User: The target is holo-[acyl-carrier-protein] synthase from Gammaproteobacteria: MKSSFEGFFVFGRHMILGIGSDMVEVARIAALQQKHPTFAQRILCEQEYAQWQSRKACVAFLAKRWAAKEAVFKALGTGLRDGMRFQQVCIENDALGKPEVCLHGAAAQRAAQMGIRVIHLSLSDERNFALAFAVAEGDLTGTV
The starting design is a 78-residue minibinder: RSARDYALEFREEEGVSEEAEELAEYLLEDVGDSDDPEEVEDAAFEFLDENPEVAAKISNFEVLLAIYHYLDVREEER
Where do they meet?

Expert: All structures and binding changes here are computed predictions, not lab measurements. Binder helix 5 lays N60, F61, V63, L64 and Y68 along a largely hydrophobic patch that includes target F39, W66, L80 and F86, while its D72 reaches target K35 and H36. On binder helix 3, E41 and D42 face a basic area formed by target R42 and R85, and F45 and D49 meet the target loop running from L80 to R85.

User: What does the swap L64->G in helix 5 do?

Expert: It is predicted to impair binding severely. L64 rests against target F39, W66 and F86, whereas the glycine variant cannot be placed reliably on the target. Removing the side chain probably empties a hydrophobic space and may loosen the helix. The start remains the running best.

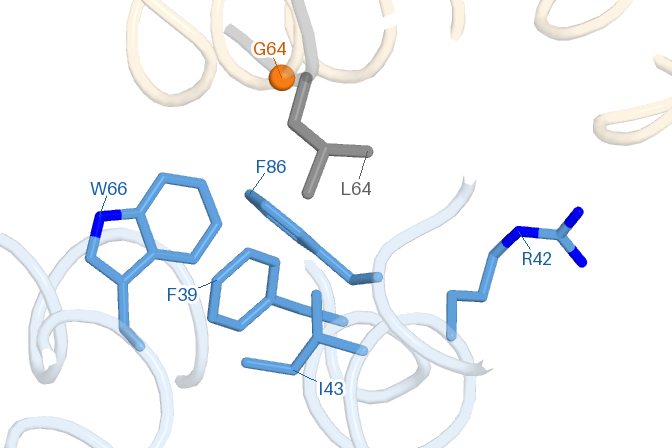
L64->G near target F39, W66 and F86, with the old side chain gray, the new one orange and target residues blue. Throughout, dashed lines are the polar contacts of just the one model drawn; some don't hold up in repeat predictions, and the text doesn't count them.

User: And F61->V, on the same helix?

Expert: That variant is predicted to bind worse and is dropped. Valine still touches target R28 and W66, but the backbone hydrogen bond to target E70 disappears, which may account for the decline.

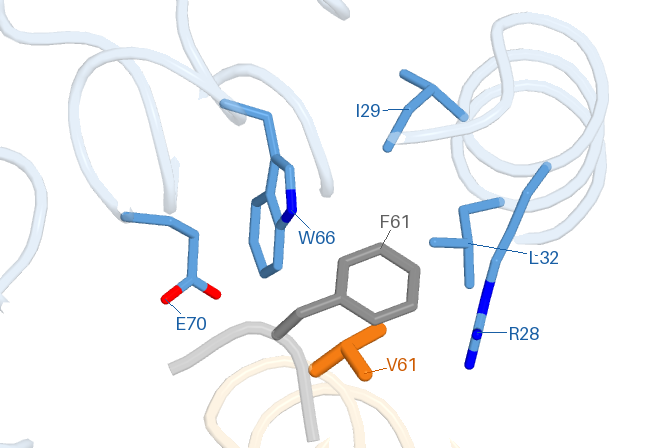
F61->V beside target R28, W66 and E70.

User: What about V16->E in a loop, L48->I in helix 3 and N60->V in helix 5?

Expert: Together they are predicted to be neutral. E16 gains a salt bridge to target R28, I48 sits more firmly against target L80, and V60 trades target E70 for W66 and F73. The added contacts bring no clear gain, so the running best is unchanged.

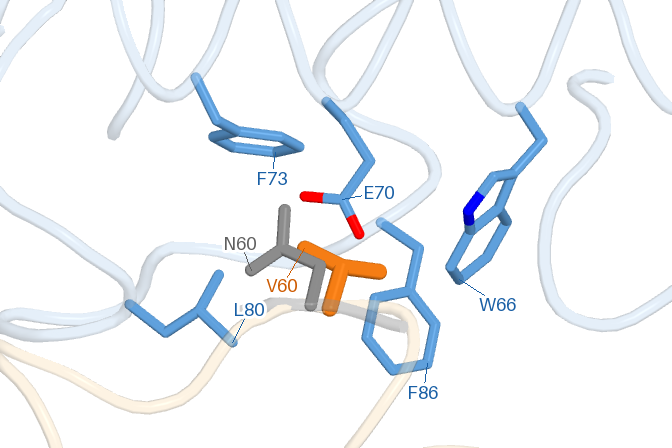
N60->V among target W66, E70, F73, L80 and F86.

User: How does F61->S fare?

Expert: It is predicted to improve binding and becomes the running best. Serine gives up the ring's contact with target R28, but hydrogen bonds to target W66 and E70 while keeping the backbone bond to E70. A small hydroxyl seems to suit these polar groups. Elsewhere, binder E14 pairs with target R28.

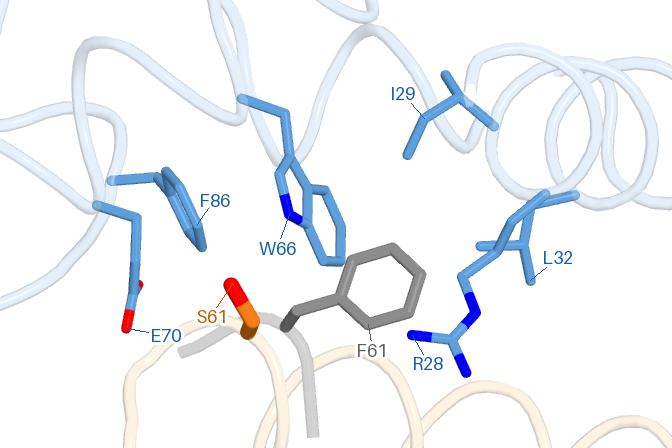
F61->S with target R28, W66 and E70.

User: With S61 in place, what does F45->V in helix 3 do?

Expert: This step is computed to be strongly unfavorable and is not kept. F45 lies across target L80, G83, M84 and R85. Valine picks up R81 but loses G83 and M84, and binder N60 loses its hydrogen bond to the target M84 backbone. The branched side chain may fit this loop poorly.

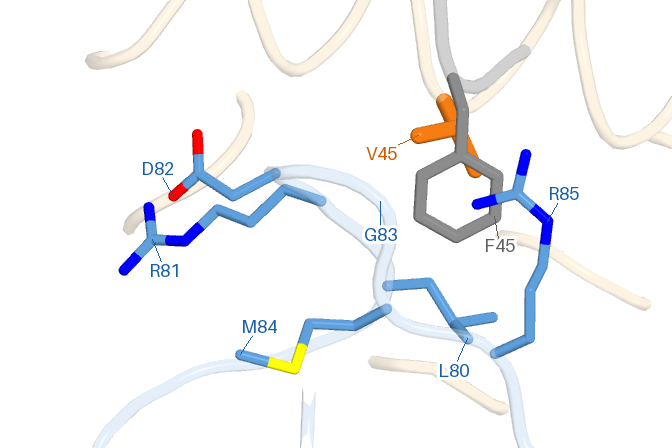
F45->V against target residues L80 through R85.

User: And S61->M?

Expert: Methionine is predicted to be harmful, so serine stays. It touches target L32 and W66 but gives up this position's hydrogen bonds to W66 and E70. The new hydrophobic contact apparently does not repay that loss.

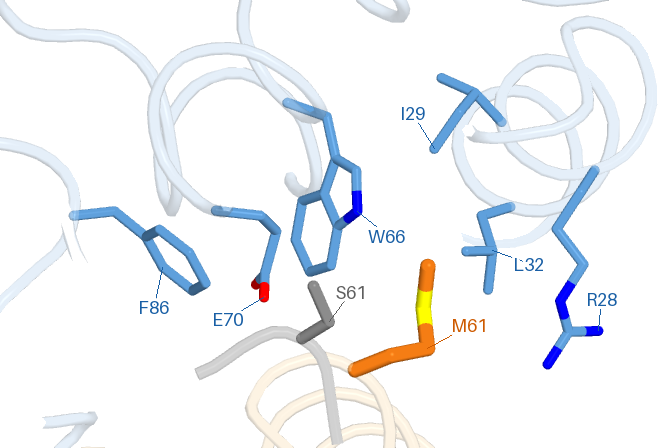
S61->M near target L32, W66 and E70.

User: What happens with D72->A, farther along helix 5?

Expert: It is predicted to be highly deleterious and is discarded. D72 forms a salt bridge with target K35 and a hydrogen bond with H36. Alanine's side chain can make neither, and the variant has no dependable bound arrangement, suggesting that these polar links help position the helix.

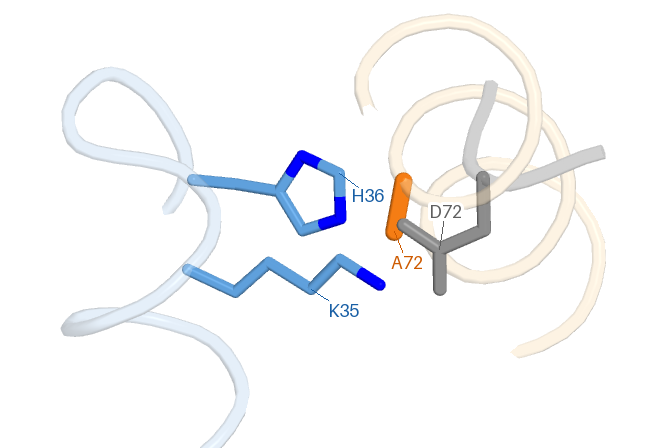
D72->A laid onto the earlier design's pose, beside target K35 and H36.

User: What about F45->N, S61->F and L64->F together?

Expert: This design is predicted to bind far better, and all three swaps enter the running best. Where L64 touched target W66 and F86, F64 also reaches F39, R42, I43 and L80. F61 exchanges serine's hydrogen bonds for contact with target R28, I29, L32 and W66. N45 keeps only target R85, and binder E38 gains a salt bridge to target R42. Fuller packing of the hydrophobic patch is a plausible cause, but no single swap can take the credit.

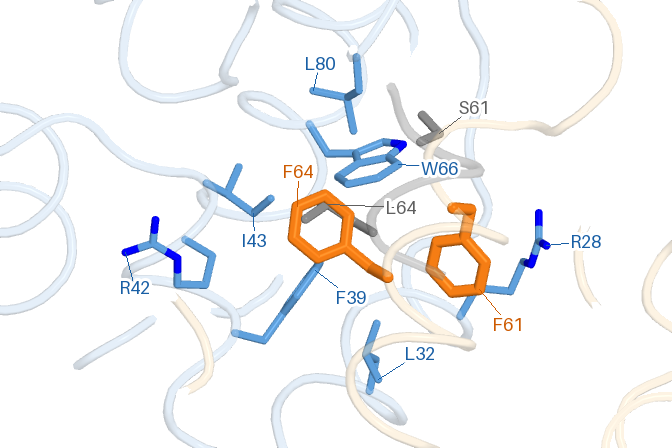
L64->F and S61->F with target R28, L32, F39, I43 and W66.

User: From there, what do E41->W, A55->D in helix 4, and N60->L do?

Expert: They are predicted to impair binding greatly and are dropped. W41 touches target R42 and L80 but loses the salt bridge to R42. Position 55 stays against target R81, and L60 adds target F73 while losing a hydrogen bond to E70. Either lost polar link could matter.

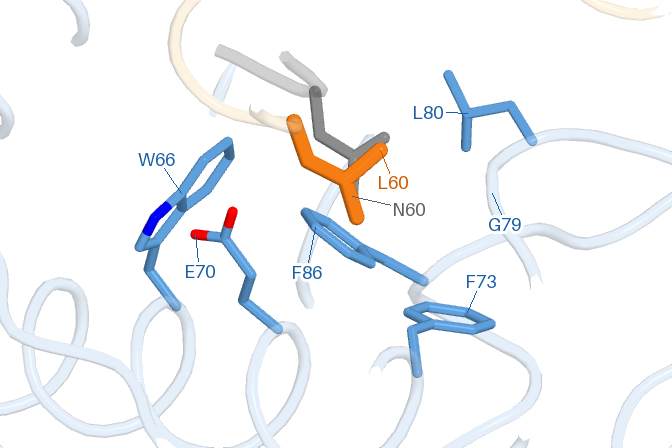
N60->L among target W66, E70, F73 and L80.

User: And N45->V, F64->Y and Y68->F?

Expert: The combination is computed to be unfavorable, leaving the running best as it is. V45 adds target L80, and Y64 loses target R42. On helix 5, F68 stays against target H36 and F39 but lacks the hydroxyl, and the hydrogen bonds to target T38 and the F39 backbone vanish. Removing one hydroxyl and putting another in a hydrophobic pocket may both be costly.

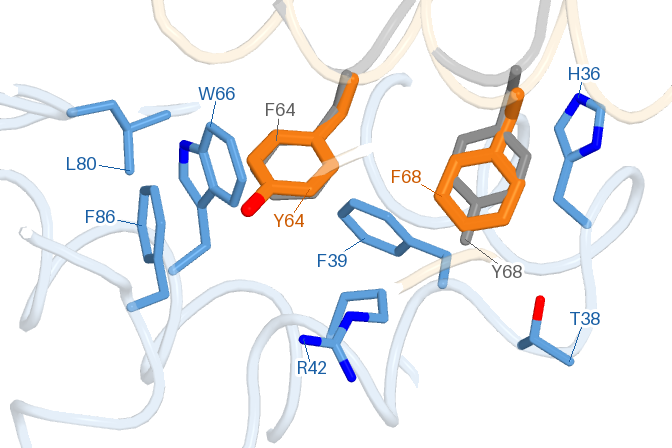
F64->Y and Y68->F near target H36, T38, F39 and R42.

User: How do D42->E, D49->S and F64->R fare?

Expert: They are predicted to be very harmful and are not kept. On binder helix 3, E42 only grazes target R85, where aspartate made a salt bridge, while S49 replaces a like-charge approach to target D82 with an added hydrogen bond. R64 retains only target F39 and W66 from the pocket and brings positive charge near target R42. These costs probably outweigh any relief at position 49.

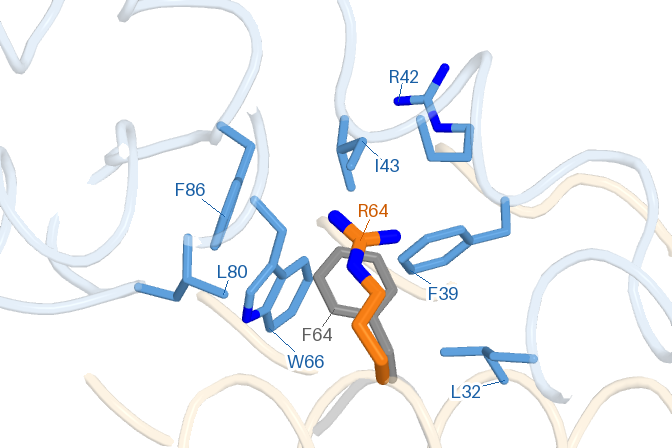
F64->R among target F39, R42, I43 and W66.

User: What about P37->A and E38->K in helix 3, with F61->L?

Expert: That design is predicted to bind much worse and is set aside. A37 loses target T38, K38 cannot keep the salt bridge to target R42, and L61 holds target R28 and W66 but misses I29 and L32. Both the charge reversal and the reduced packing may contribute.

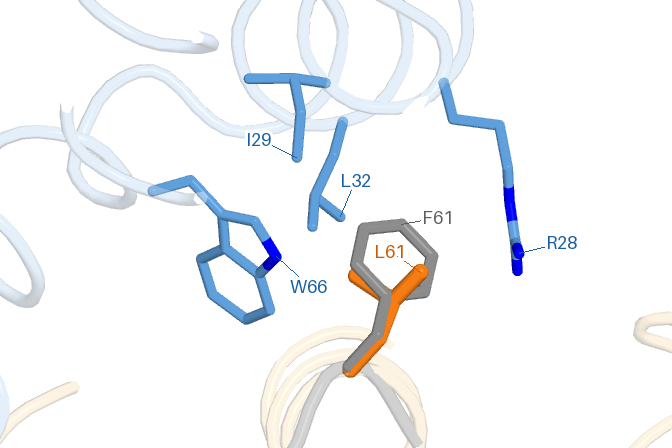
F61->L beside target R28, I29, L32 and W66.

User: What does E41->Q do alone?

Expert: It is predicted to be deleterious, so glutamate stays. The salt bridge to target R42 gives way to simple contact with target R85. Glutamine is similar in size but uncharged, which suggests that the charge matters here.

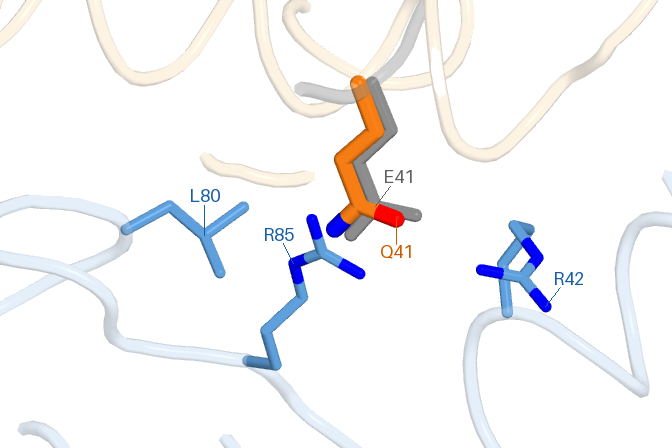
E41->Q with target R42, L80 and R85.

User: And N45->H?

Expert: This swap is predicted to be harmless, with no clear gain, and N45 is retained. Histidine keeps target R85 and adds both contact with L80 and a hydrogen bond to its backbone. Binder V63 and F64 lose touch with that same leucine, so the changes may cancel.

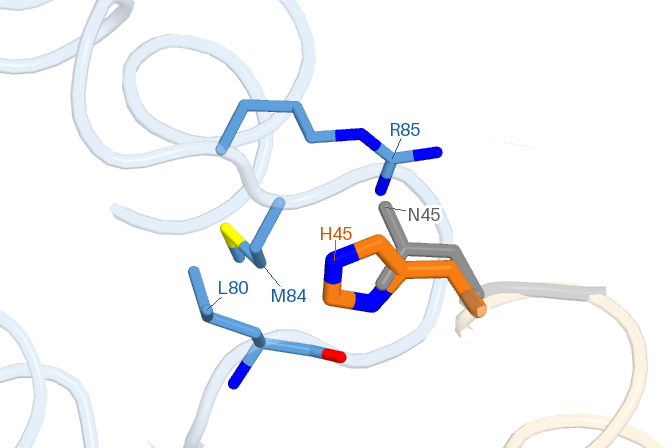
N45->H near target L80, M84 and R85.

User: How about E41->I, F64->Y and D72->S?

Expert: The step is computed to be highly unfavorable and is not carried forward. I41 touches target R85 instead of pairing with R42, and Y64 also loses target R42. S72 keeps the hydrogen bond to target H36 but not the salt bridge to K35. Losing both acids is a likely contributor, though their effects are not separated from the tyrosine's.

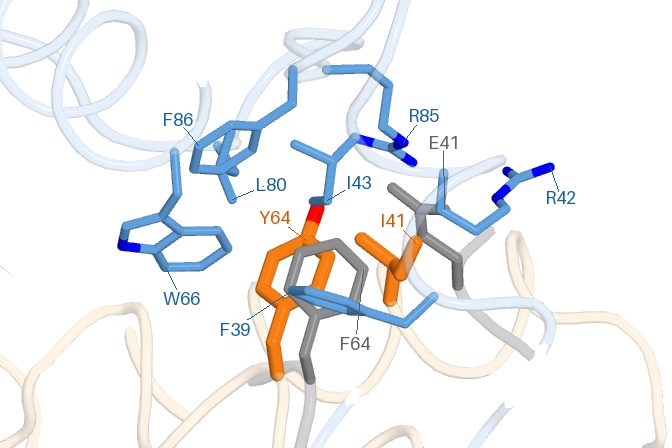
F64->Y and E41->I with target F39, R42, W66 and R85.

User: What do G32->V in a loop, E38->D and N60->S do?

Expert: They are predicted to impair binding, so the running best stands. Binder position 32 has no consistent target contact either way, and D38 preserves the salt bridge to target R42 with less packing. S60 still hydrogen bonds to target E70 but no longer rests against E70 or L80. The shorter side chains may fit less snugly, though the contacts single out no cause.

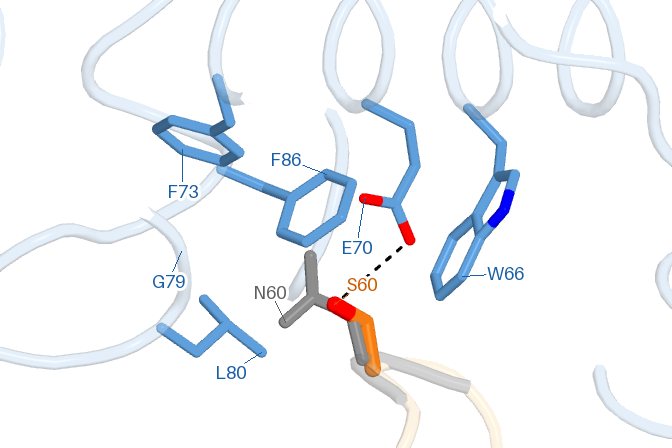
N60->S among target W66, E70, L80 and F86.

User: And E41->W by itself?

Expert: It is predicted to be strongly deleterious and is dropped. Tryptophan lies against target R42 without a salt bridge, and binder P37 and E38 lose their packing there too. Its bulk may disturb these neighbors on top of removing the charge, which would fit the milder result with glutamine.

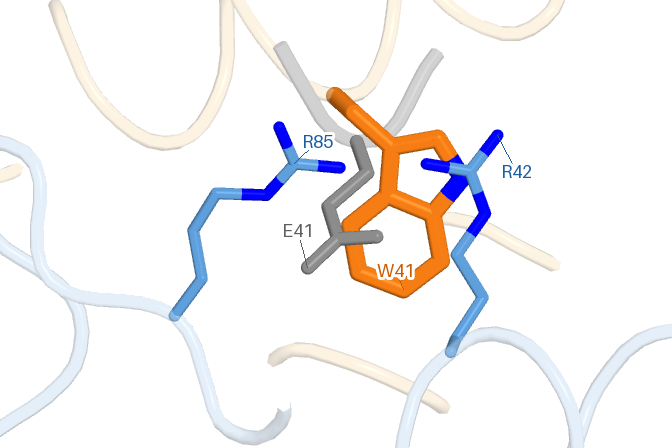
E41->W beside target R42 and R85.

User: What happens with D72->H?

Expert: The variant is predicted to bind worse, and D72 stays. Histidine makes no lasting contact with the target, giving up the links to K35 and H36. As with alanine, this points to a preference for a carboxylate here.

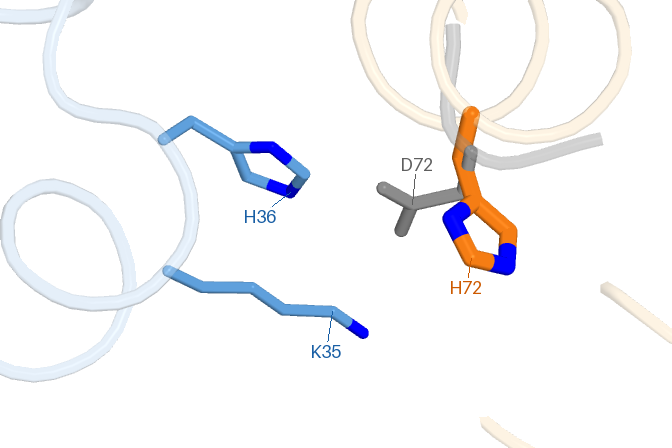
D72->H near target K35 and H36.

User: And F64->V?

Expert: Valine is predicted to impair binding sharply and is not kept. It reaches target F39 and W66 but loses R42, I43, L80 and F86, and the salt bridge from binder E38 to target R42 goes too. It is probably too small to fill the pocket.

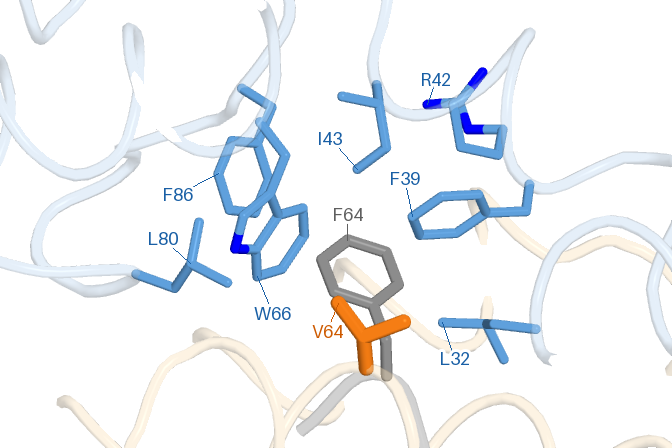
F64->V among target F39, I43, W66, L80 and F86.

User: Which design comes out best overall?

Expert: The one from the step combining F45->N, S61->F and L64->F. Because position 61 returns to phenylalanine, it differs from the start only by F45->N and L64->F. It is predicted to bind far better than the start, with a confidently modelled interface.

Its sequence is: RSARDYALEFREEEGVSEEAEELAEYLLEDVGDSDDPEEVEDAANEFLDENPEVAAKISNFEVFLAIYHYLDVREEER

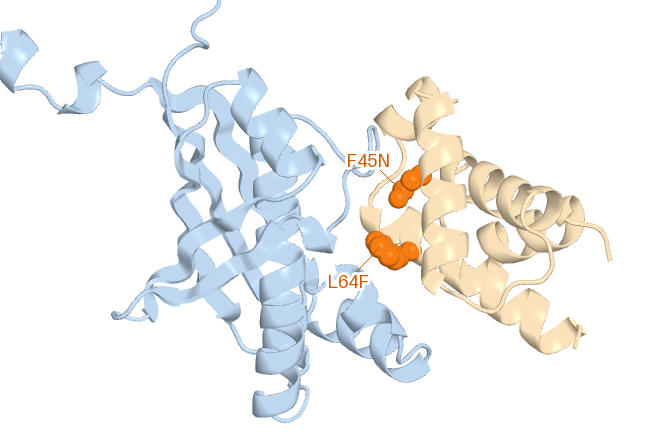
The whole final complex, with the target pale blue, the binder pale orange and side chains that differ from the start as orange spheres.

User: What does this target want from a binder?

Expert: The predictions favor a hydrophobic center flanked by acids. At the center, binder F64 fills the pocket lined by target F39, I43, W66, L80 and F86. Beside it, F61 covers target I29 and L32, although serine, hydrogen bonding to target W66 and E70, is favored there in the starting background. Binder N60 and Y68 combine packing with hydrogen bonds to target E70 and T38, respectively, but neither is changed alone, so their roles are less certain.

On the flanks, the predictions favor E41 facing target R42 and D72 facing target K35 and H36, with binder E38 and D42 supplying further salt bridges. Position 45 accepts asparagine or histidine against the target loop.

The predictions argue against small side chains at 64, valine at 45, and removing the charge at 41 or 72. Tyrosine or arginine at 64 also looks unfavorable, though only on evidence from combined swaps, and no design with valine, methionine or leucine at 61 is predicted to bind as well as its parent.